# Mutating a nanobody against the nucleoid-associated protein DCY42_04440

The starting design was a nanobody (VHH) modelled against DCY42_04440, a bacterial nucleoid-associated protein, or possibly one domain of it. All structures and binding outcomes here were computed, and none was measured.

Target sequence: MKRGGLPKGMAQQIQAMQQKLQQAQQELAKAEVTGSAGGGVVKVTLRGDQTCTKVEIAPEMLADADHEMLQDLVLAAFNQAQEAMAQLTAEKLGPFSSALGM

Starting nanobody: QVKLEESGGGLVQAGGSLRLSCAASGRTFSIFTMGWFRQTPGKERELVAAIRIDSGKTHYADSVKGRFTISRDNAKSTVYLQMNSLKPEDTAVYYCAAMDAGRDFDYWGPGTQVTVSS

Backbone model:
């Protein structure tokens, strides 16, 4: 970064973009996405702060006691939720990455 | 890639039986689980039955337990759904589907219609 600062108009544009990026990051941290598997018998919800906030398992999956099938479906639902979060992150933060050297 | 093709659908009276078949071709060695979904107009596909290819362990939706049986013939890369004691509410398009490790059911057949008349 140069000493002596940037031209006033350029500095204002950079500051405005940094404020918009911060707002987008705050919105992303509160956003949720849900992945599902097996036609919805397992669902996993992730929040943008990397918290898993909910796991839903249809009661019928528990009644059969086939834990391997349930494990496969939970893994699939989690991976789908992670892919959805990556897409949401790209949508919210992508416009800023090239402009700020990210 | 994996290609799935269903057969055996049709019209049957309540109380009757049908047997659905699903033949898999292509890179079937990567498939962990195969299953049957059904869909009525305006609703999402629901999982009806599933079978793990390596162990043969099965799962059934509560609505079909005791009436439907899923089975496999690994030598033919084929999965079957024996549907007994059919009810009008079983009327739907039935889809064969398969899942790879770590992924949801991503391979789908074109579907076969099952219609149960009263």
């Amino acid at each position: 970064m140069k000493r002596g600062g940037l031209p006033k108009g350029m500095a204002q544009q950079i500051q405005a973009m940094q404020q918009k990026l911060q707002q987008a990051q705050q919105e992303l941290a509160k956003a949720e996405v849900t992945g599902s598997a097996g036609g919805g018998v397992v669902k996993v919800t992730l929040r943008g702060d990397q918290t898993c906030t909910k796991v839903e398992i249809a009661p019928e999956m528990l009644a059969d006691a086939d834990h391997e099938m349930l494990q496969d479906l939970v893994l699939a639902a989690f991976n789908q939720a992670q892919e959805a979060m990556a897409q949401l992150t790209a949508e919210k933060l992508g416009p800023f990455s090239s402009a700020l050297g990210m | 890639q994996v290609k799935l093709e269903e057969s055996g659908g049709g019209l049957v009276q309540a109380g009757g039986s049908l047997r659905l078949s699903c033949a898999a071709s292509g890179r079937t060695f990567s498939i962990f689980t195969m299953g049957w979904f059904r869909q009525t107009p305006g609703k999402e596909r629901e999982l009806v039955a599933a079978i793990r290819i390596d162990s043969g362990k099965t799962h059934y939706a509560d609505s079909v337990k005791g009436r439907f049986t899923i089975s496999r013939d690994n030598a033919k890369s084929t999965v079957y759904l024996q549907m007994n004691s059919l009810k009008p509410e079983d009327t739907a398009v039935y889809y064969c589907a398969a899942m790879d490790a770590g992924r949801d059911f991503d391979y789908w057949g074109p579907g076969t219609q099952v219609t149960v008349s009263s």

Residues are numbered sequentially along each chain, without an antibody numbering scheme.

The nanobody sat on a largely helical, acidic face of the target. T33 in CDR1 and A50, R52 and H59 in CDR2 surrounded target M69, with R52 also forming salt bridges to target E68 and D72. Framework F37 and L47 joined F105 of CDR3 around target G38, a loop residue. The rest of CDR3 reached target A37, L73, N79 and E83, while framework Y60, D62 and K65 met target E60 and D64.

Each variant was built on, and compared with, the best design up to that point, called the parent sequence. All mutations were in the nanobody.

## 1. D104T

The CDR3 mutation D104T ranked far worse than the parent sequence. D104 had rested against target A37 and hydrogen-bonded to the backbone of target G38, whereas the variant could not be placed reliably on the target. Threonine is neutral and branched close to the backbone, so it probably could not reproduce the carboxylate's bond to the loop.

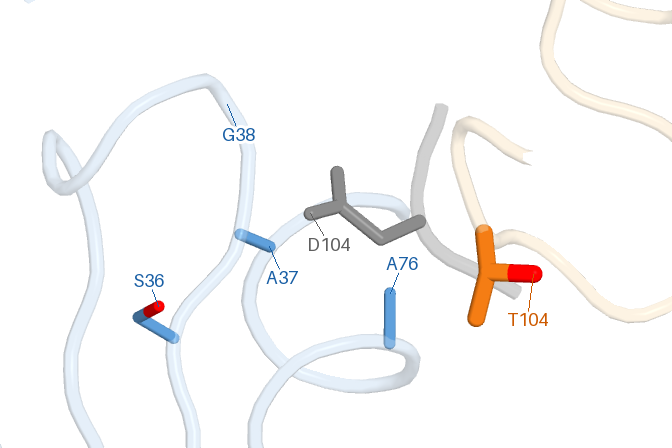
D104T overlaid on the parent's pose near target S36, A37, G38 and A76, with the old side chain gray, the new one orange and target residues blue. In every panel, a dashed line is a polar contact in that particular model; a bond that most other predictions lack is treated as absent in the text.

## 2. F105W

With F105W, also in CDR3, predicted binding was greatly reduced. F105 had lain against target G38, and tryptophan left the complex without a dependable arrangement. Glycine lets a flat ring come close to the backbone, and the larger indole may not have fitted a space shared with nanobody F37 and L47.

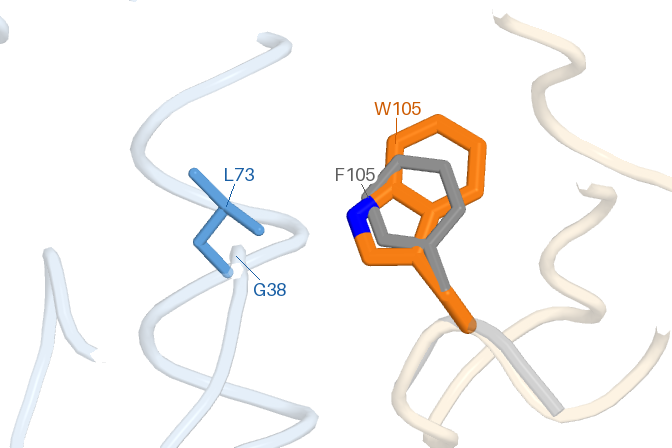
F105W beside target G38 and L73.

## 3. S55Q/D104S

The double mutation S55Q/D104S was predicted to weaken binding severely. S55 in CDR2 had only grazed target E68, while D104 had held the target backbone at G38. No convincing binding mode emerged. The lost aspartate was the likelier cause, though this variant alone could not separate the two mutations.

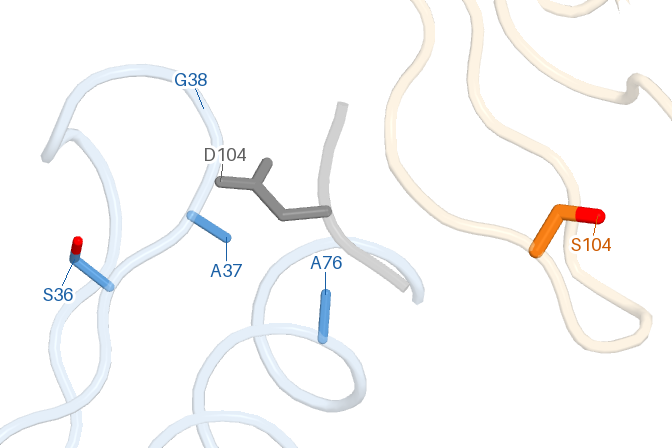
D104S overlaid on the parent's pose near target S36, A37, G38 and A76.

## 4. D104S

On its own, D104S ranked far worse, and its position on the target was again uncertain. This mutation was therefore enough to explain the previous result. Serine is unbranched, so threonine's shape was unlikely to be the whole problem. Both hydroxyl side chains lack the reach and charge that aspartate brought to target G38.

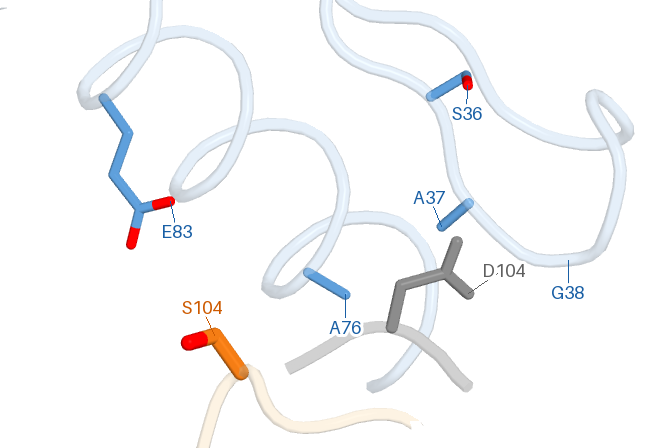
D104S superimposed on the parent's pose, with target S36, A37, G38, A76 and E83.

## 5. F105Y

Predicted binding was reduced by F105Y, though less sharply than by tryptophan. Tyrosine adds only a hydroxyl to the ring that had covered target G38, yet the variant had no well-defined placement. That left no contacts from which to explain the drop.

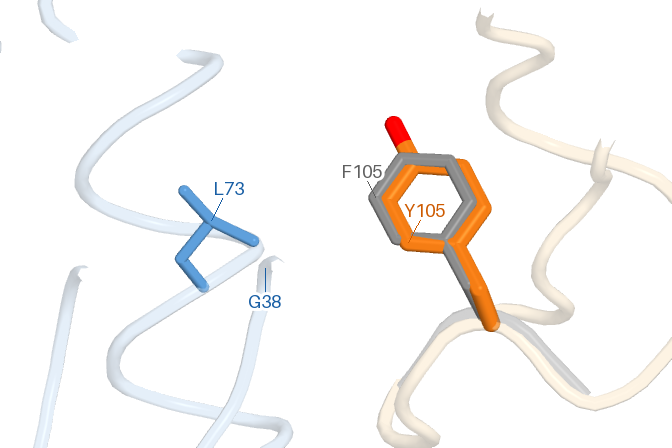
F105Y next to target G38 and L73.

## 6. K57E

The CDR2 charge reversal K57E left predicted binding essentially unchanged. Lysine had leaned on target D66. Glutamate kept that contact, touched target E68 and hydrogen-bonded to the backbone of target H67, E68 and M69. Nanobody S55 also gained a hydrogen bond to target E68, and H59 a contact with target E60.

A carboxylate suits the exposed backbone NH groups at the start of a helix, but repulsion from target E68 may have cancelled the benefit. The parent sequence was kept.

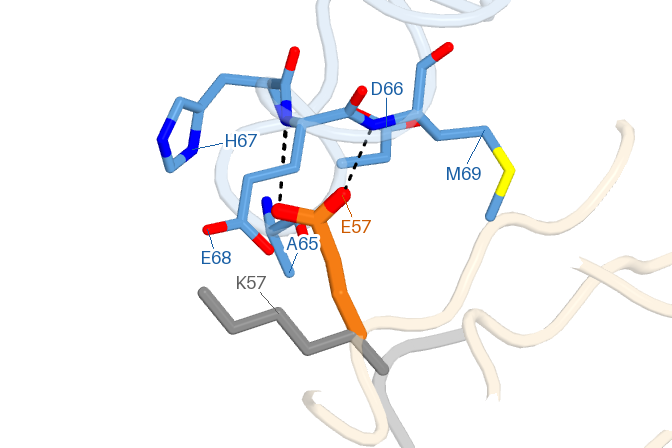
K57E alongside target A65, D66, H67, E68 and M69.

## 7. G102L/F105H

Together, the CDR3 mutations G102L/F105H ranked far worse. The backbone of G102 had hydrogen-bonded to target N79 and F105 had covered target G38, but the variant found no trustworthy fit. Leucine could have crowded the loop or restricted its shape, and histidine offered a smaller, more polar ring. Either might have been responsible.

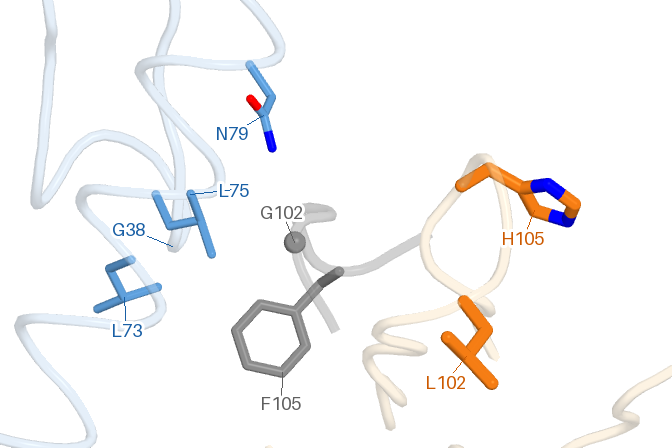
G102L and F105H overlaid on the parent's pose near target G38, L73, L75 and N79.

## 8. F32H/D104T

Predicted binding fell steeply with F32H/D104T. In the parent sequence, F32 in CDR1 had just brushed target D72, and D104 had bonded to target G38. The variant's orientation was unresolved. Because D104T alone had behaved the same way, little could be learned about histidine at 32.

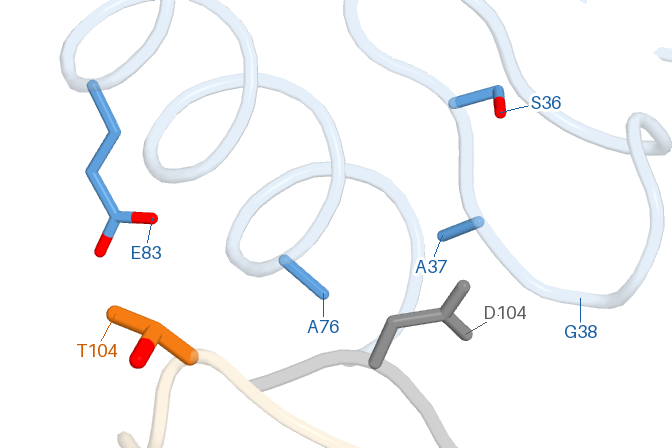
D104T placed on the parent's pose among target S36, A37, G38, A76 and E83.

## 9. K57R/D104L

The pair K57R/D104L ranked far below the parent sequence and gave no reliable complex. Arginine preserved the positive charge beside target D66, whereas leucine had no way to make aspartate's side-chain hydrogen bond to target G38. The other replacements of D104 pointed to leucine as the cause, although it was not tested alone.

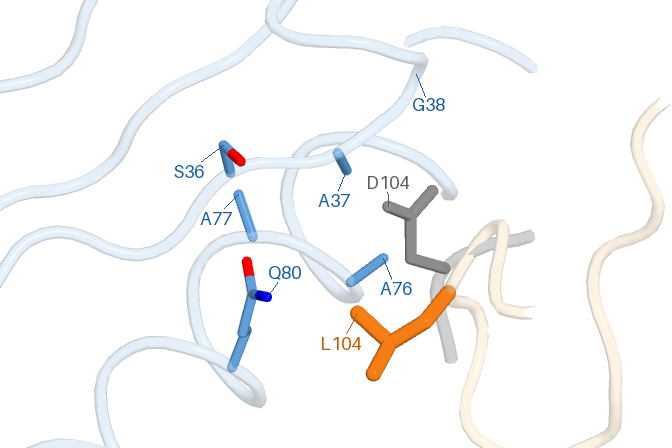
D104L near target S36, A37, G38, A76, A77 and Q80.

## 10. F32I

In CDR1, F32I was predicted to strengthen binding. Phenylalanine had made only glancing contact with target D72, while isoleucine packed against it. A compact, branched side chain presumably fitted the helix surface more closely than the ring. The F32I variant became the parent sequence.

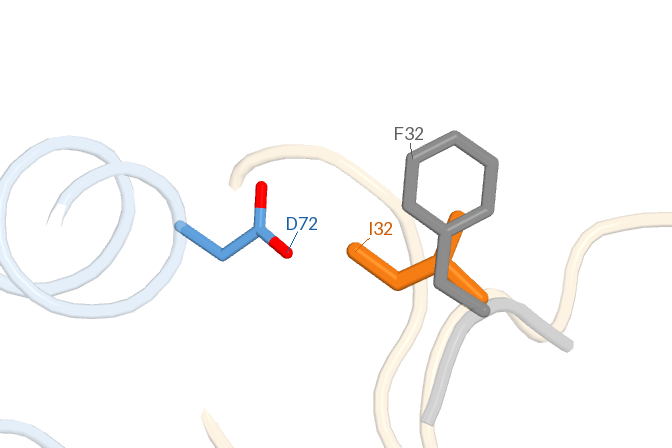
F32I beside target D72.

## 11. F105Y

Repeated with I32 in place, F105Y ranked about level with the parent sequence. Tyrosine lay on target G38 as phenylalanine had, and nanobody R52 and H59 picked up contacts with target M69 and E60, respectively. The hydroxyl could evidently be accommodated in this background, but the contacts did not explain the difference from variant 5. F105 was retained.

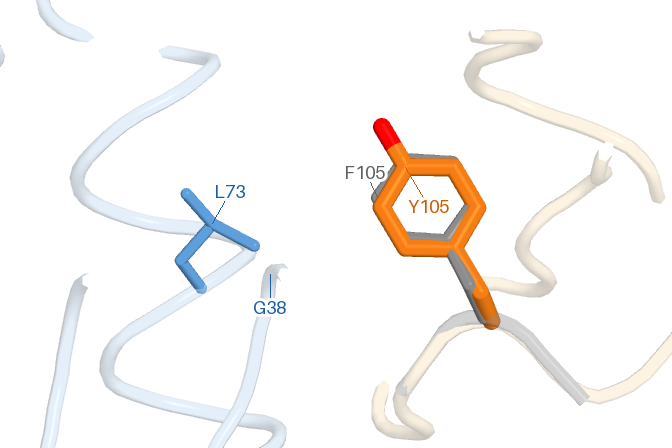
F105Y with target G38 and L73.

## 12. R103F

The CDR3 mutation R103F was predicted to weaken binding greatly. Arginine had formed a salt bridge with target E83, and with phenylalanine the nanobody had no credible placement. Losing a positive charge beside an acidic surface may have mattered, as may adding a rigid hydrophobic ring.

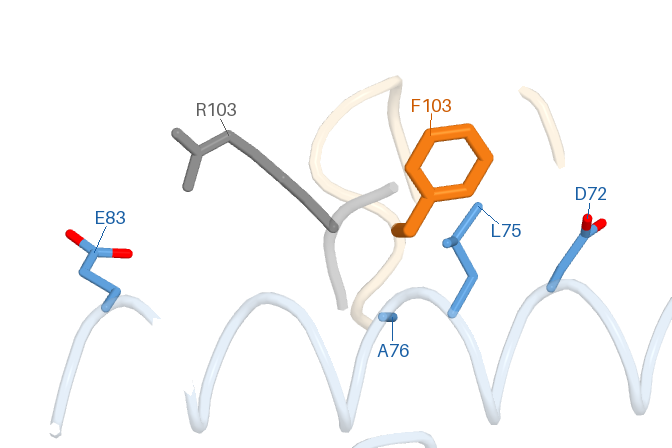
R103F near target D72, L75, A76 and E83.

## 13. D100R

Predicted binding improved with D100R in CDR3. Neither side chain made a consistent contact with the target, so direct interactions did not account for the gain. Farther away, nanobody H59 packed against target E60, and the backbone hydrogen bond between nanobody D62 and target E60 reappeared.

Exchanging a negative charge for a positive one may have improved long-range attraction to the acidic face, or altered the shape of CDR3. The parent sequence now carried F32I/D100R.

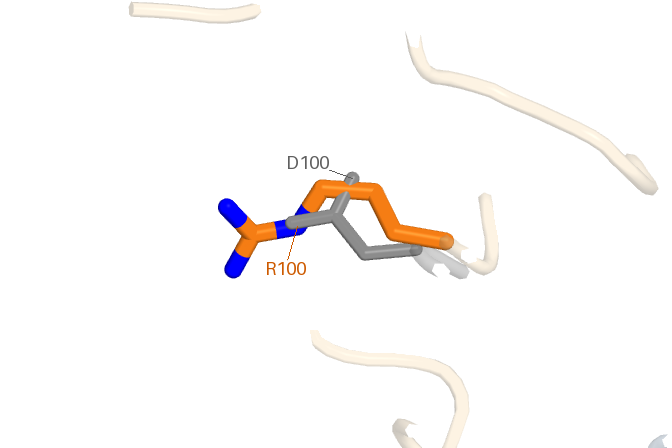
D100R, with no target residue close enough to be drawn.

## 14. K57G/A101K

The combination K57G/A101K ranked better. In the current parent, K57 had a salt bridge to target D66. Glycine gave this up and only skimmed target D66 and M69. In CDR3, A101 had made no lasting contact, but lysine formed a salt bridge with target D72 and packed against target L75. Framework L47 also gained a contact with target V41.

Lysine suits such a site because its hydrocarbon stem can lie on a leucine while its amine reaches an acid. That offered a plausible explanation, but neither mutation was tested alone. Both were carried forward.

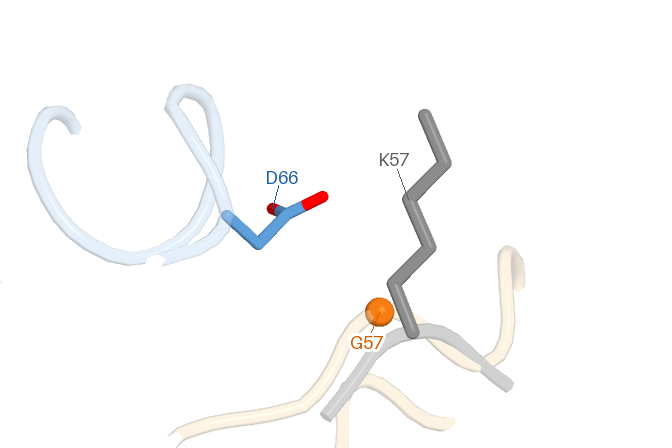
K57G beside target D66.

## 15. A50N/R103H

With A50N/R103H, predicted binding was reduced. Asparagine at CDR2 position 50 still packed against target M69. R103, which by now only grazed target A76, gave way to a histidine that did the same, and nanobody S55 gained a hydrogen bond to target D66.

The contacts thus showed no obvious loss. A polar amide against methionine, or less positive charge in CDR3, could have been the cost. The parent sequence stayed in place.

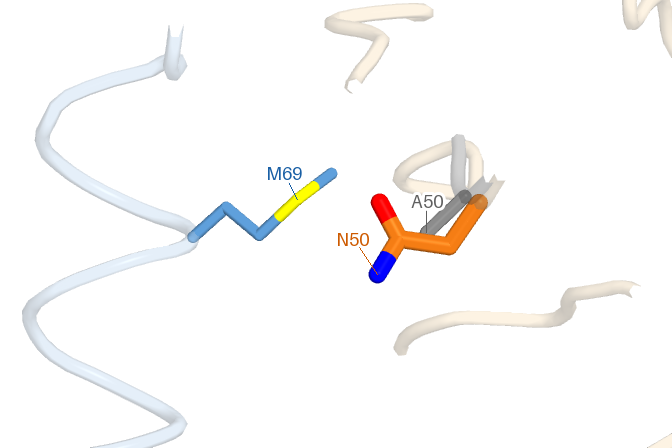
A50N against target M69.

## 16. R52M/G102T

R52M/G102T ranked much worse than the parent sequence. R52 had formed salt bridges with target D66, E68 and D72 while packing on target E68 and M69, and G102 had bonded through its backbone to target N79. The variant did not settle into a clear binding mode. Methionine cannot replace those charge pairs, and threonine may have strained the CDR3 loop, but the two effects could not be separated.

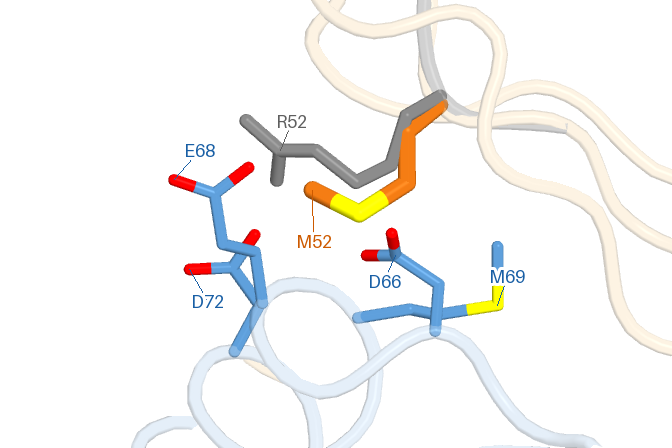
R52M overlaid on the parent's pose near target D66, E68, M69 and D72.

## 17. S55E

The CDR2 mutation S55E made no appreciable difference to predicted binding. Serine had lightly touched target D66 and E68, while glutamate made no persistent contact, perhaps because these acids repelled it. Nanobody R52 also lost its salt bridge to target D72, suggesting that this particular pair was dispensable here. S55 was kept.

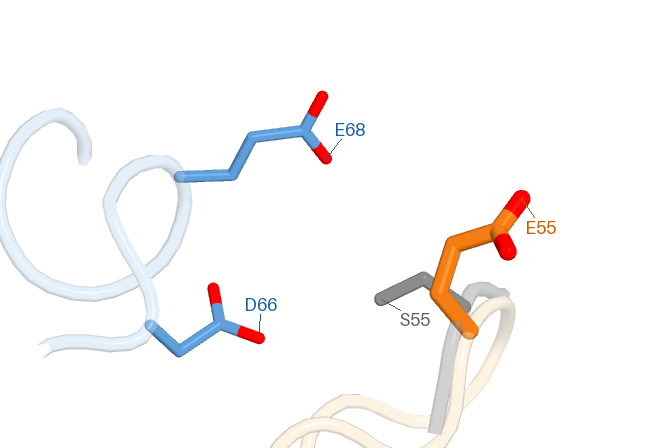
S55E near target D66 and E68.

## The final design

The best design was variant 14, carrying F32I/K57G/D100R/A101K. It ranked far better than the starting nanobody, although its predicted interface was only moderately confident.

Final nanobody: QVKLEESGGGLVQAGGSLRLSCAASGRTFSIITMGWFRQTPGKERELVAAIRIDSGGTHYADSVKGRFTISRDNAKSTVYLQMNSLKPEDTAVYYCAAMRKGRDFDYWGPGTQVTVSS

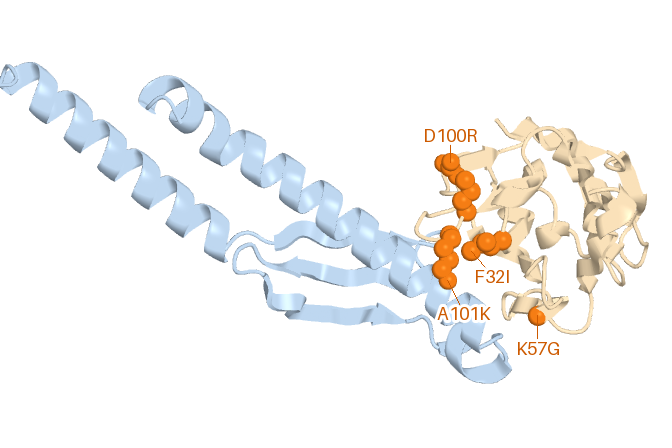
The final complex, with the target pale blue, the nanobody pale orange and the side chains that differ from the start shown as orange spheres.

## What the predictions favor against this target

At the target's G38 loop, the predictions favored aspartate at nanobody position 104 to bond to the backbone, and phenylalanine at 105 to pack alongside F37 and L47. Every variant that replaced D104 ranked far worse. At 105, tryptophan was strongly disfavored and tyrosine was neutral at best.

Along the acidic helix, they favored positive side chains and compact hydrophobic ones. Nanobody R52 paired with target D66, E68 and D72, and K101 with target D72. I32 packed on target D72, M99 on D72 and L73, and A50 and H59 on M69. R100 helped without steady contact. Support for keeping A50, R52 and G102, whose backbone bonded to target N79, and for adopting G57 and K101 came only from double mutations.

Nanobody positions 55 and 57 at the rim tolerated glutamate but gained nothing from it. The predictions argued chiefly against disturbing the fit around target G38, putting phenylalanine in place of R103, and removing R52 while adding a side chain at G102.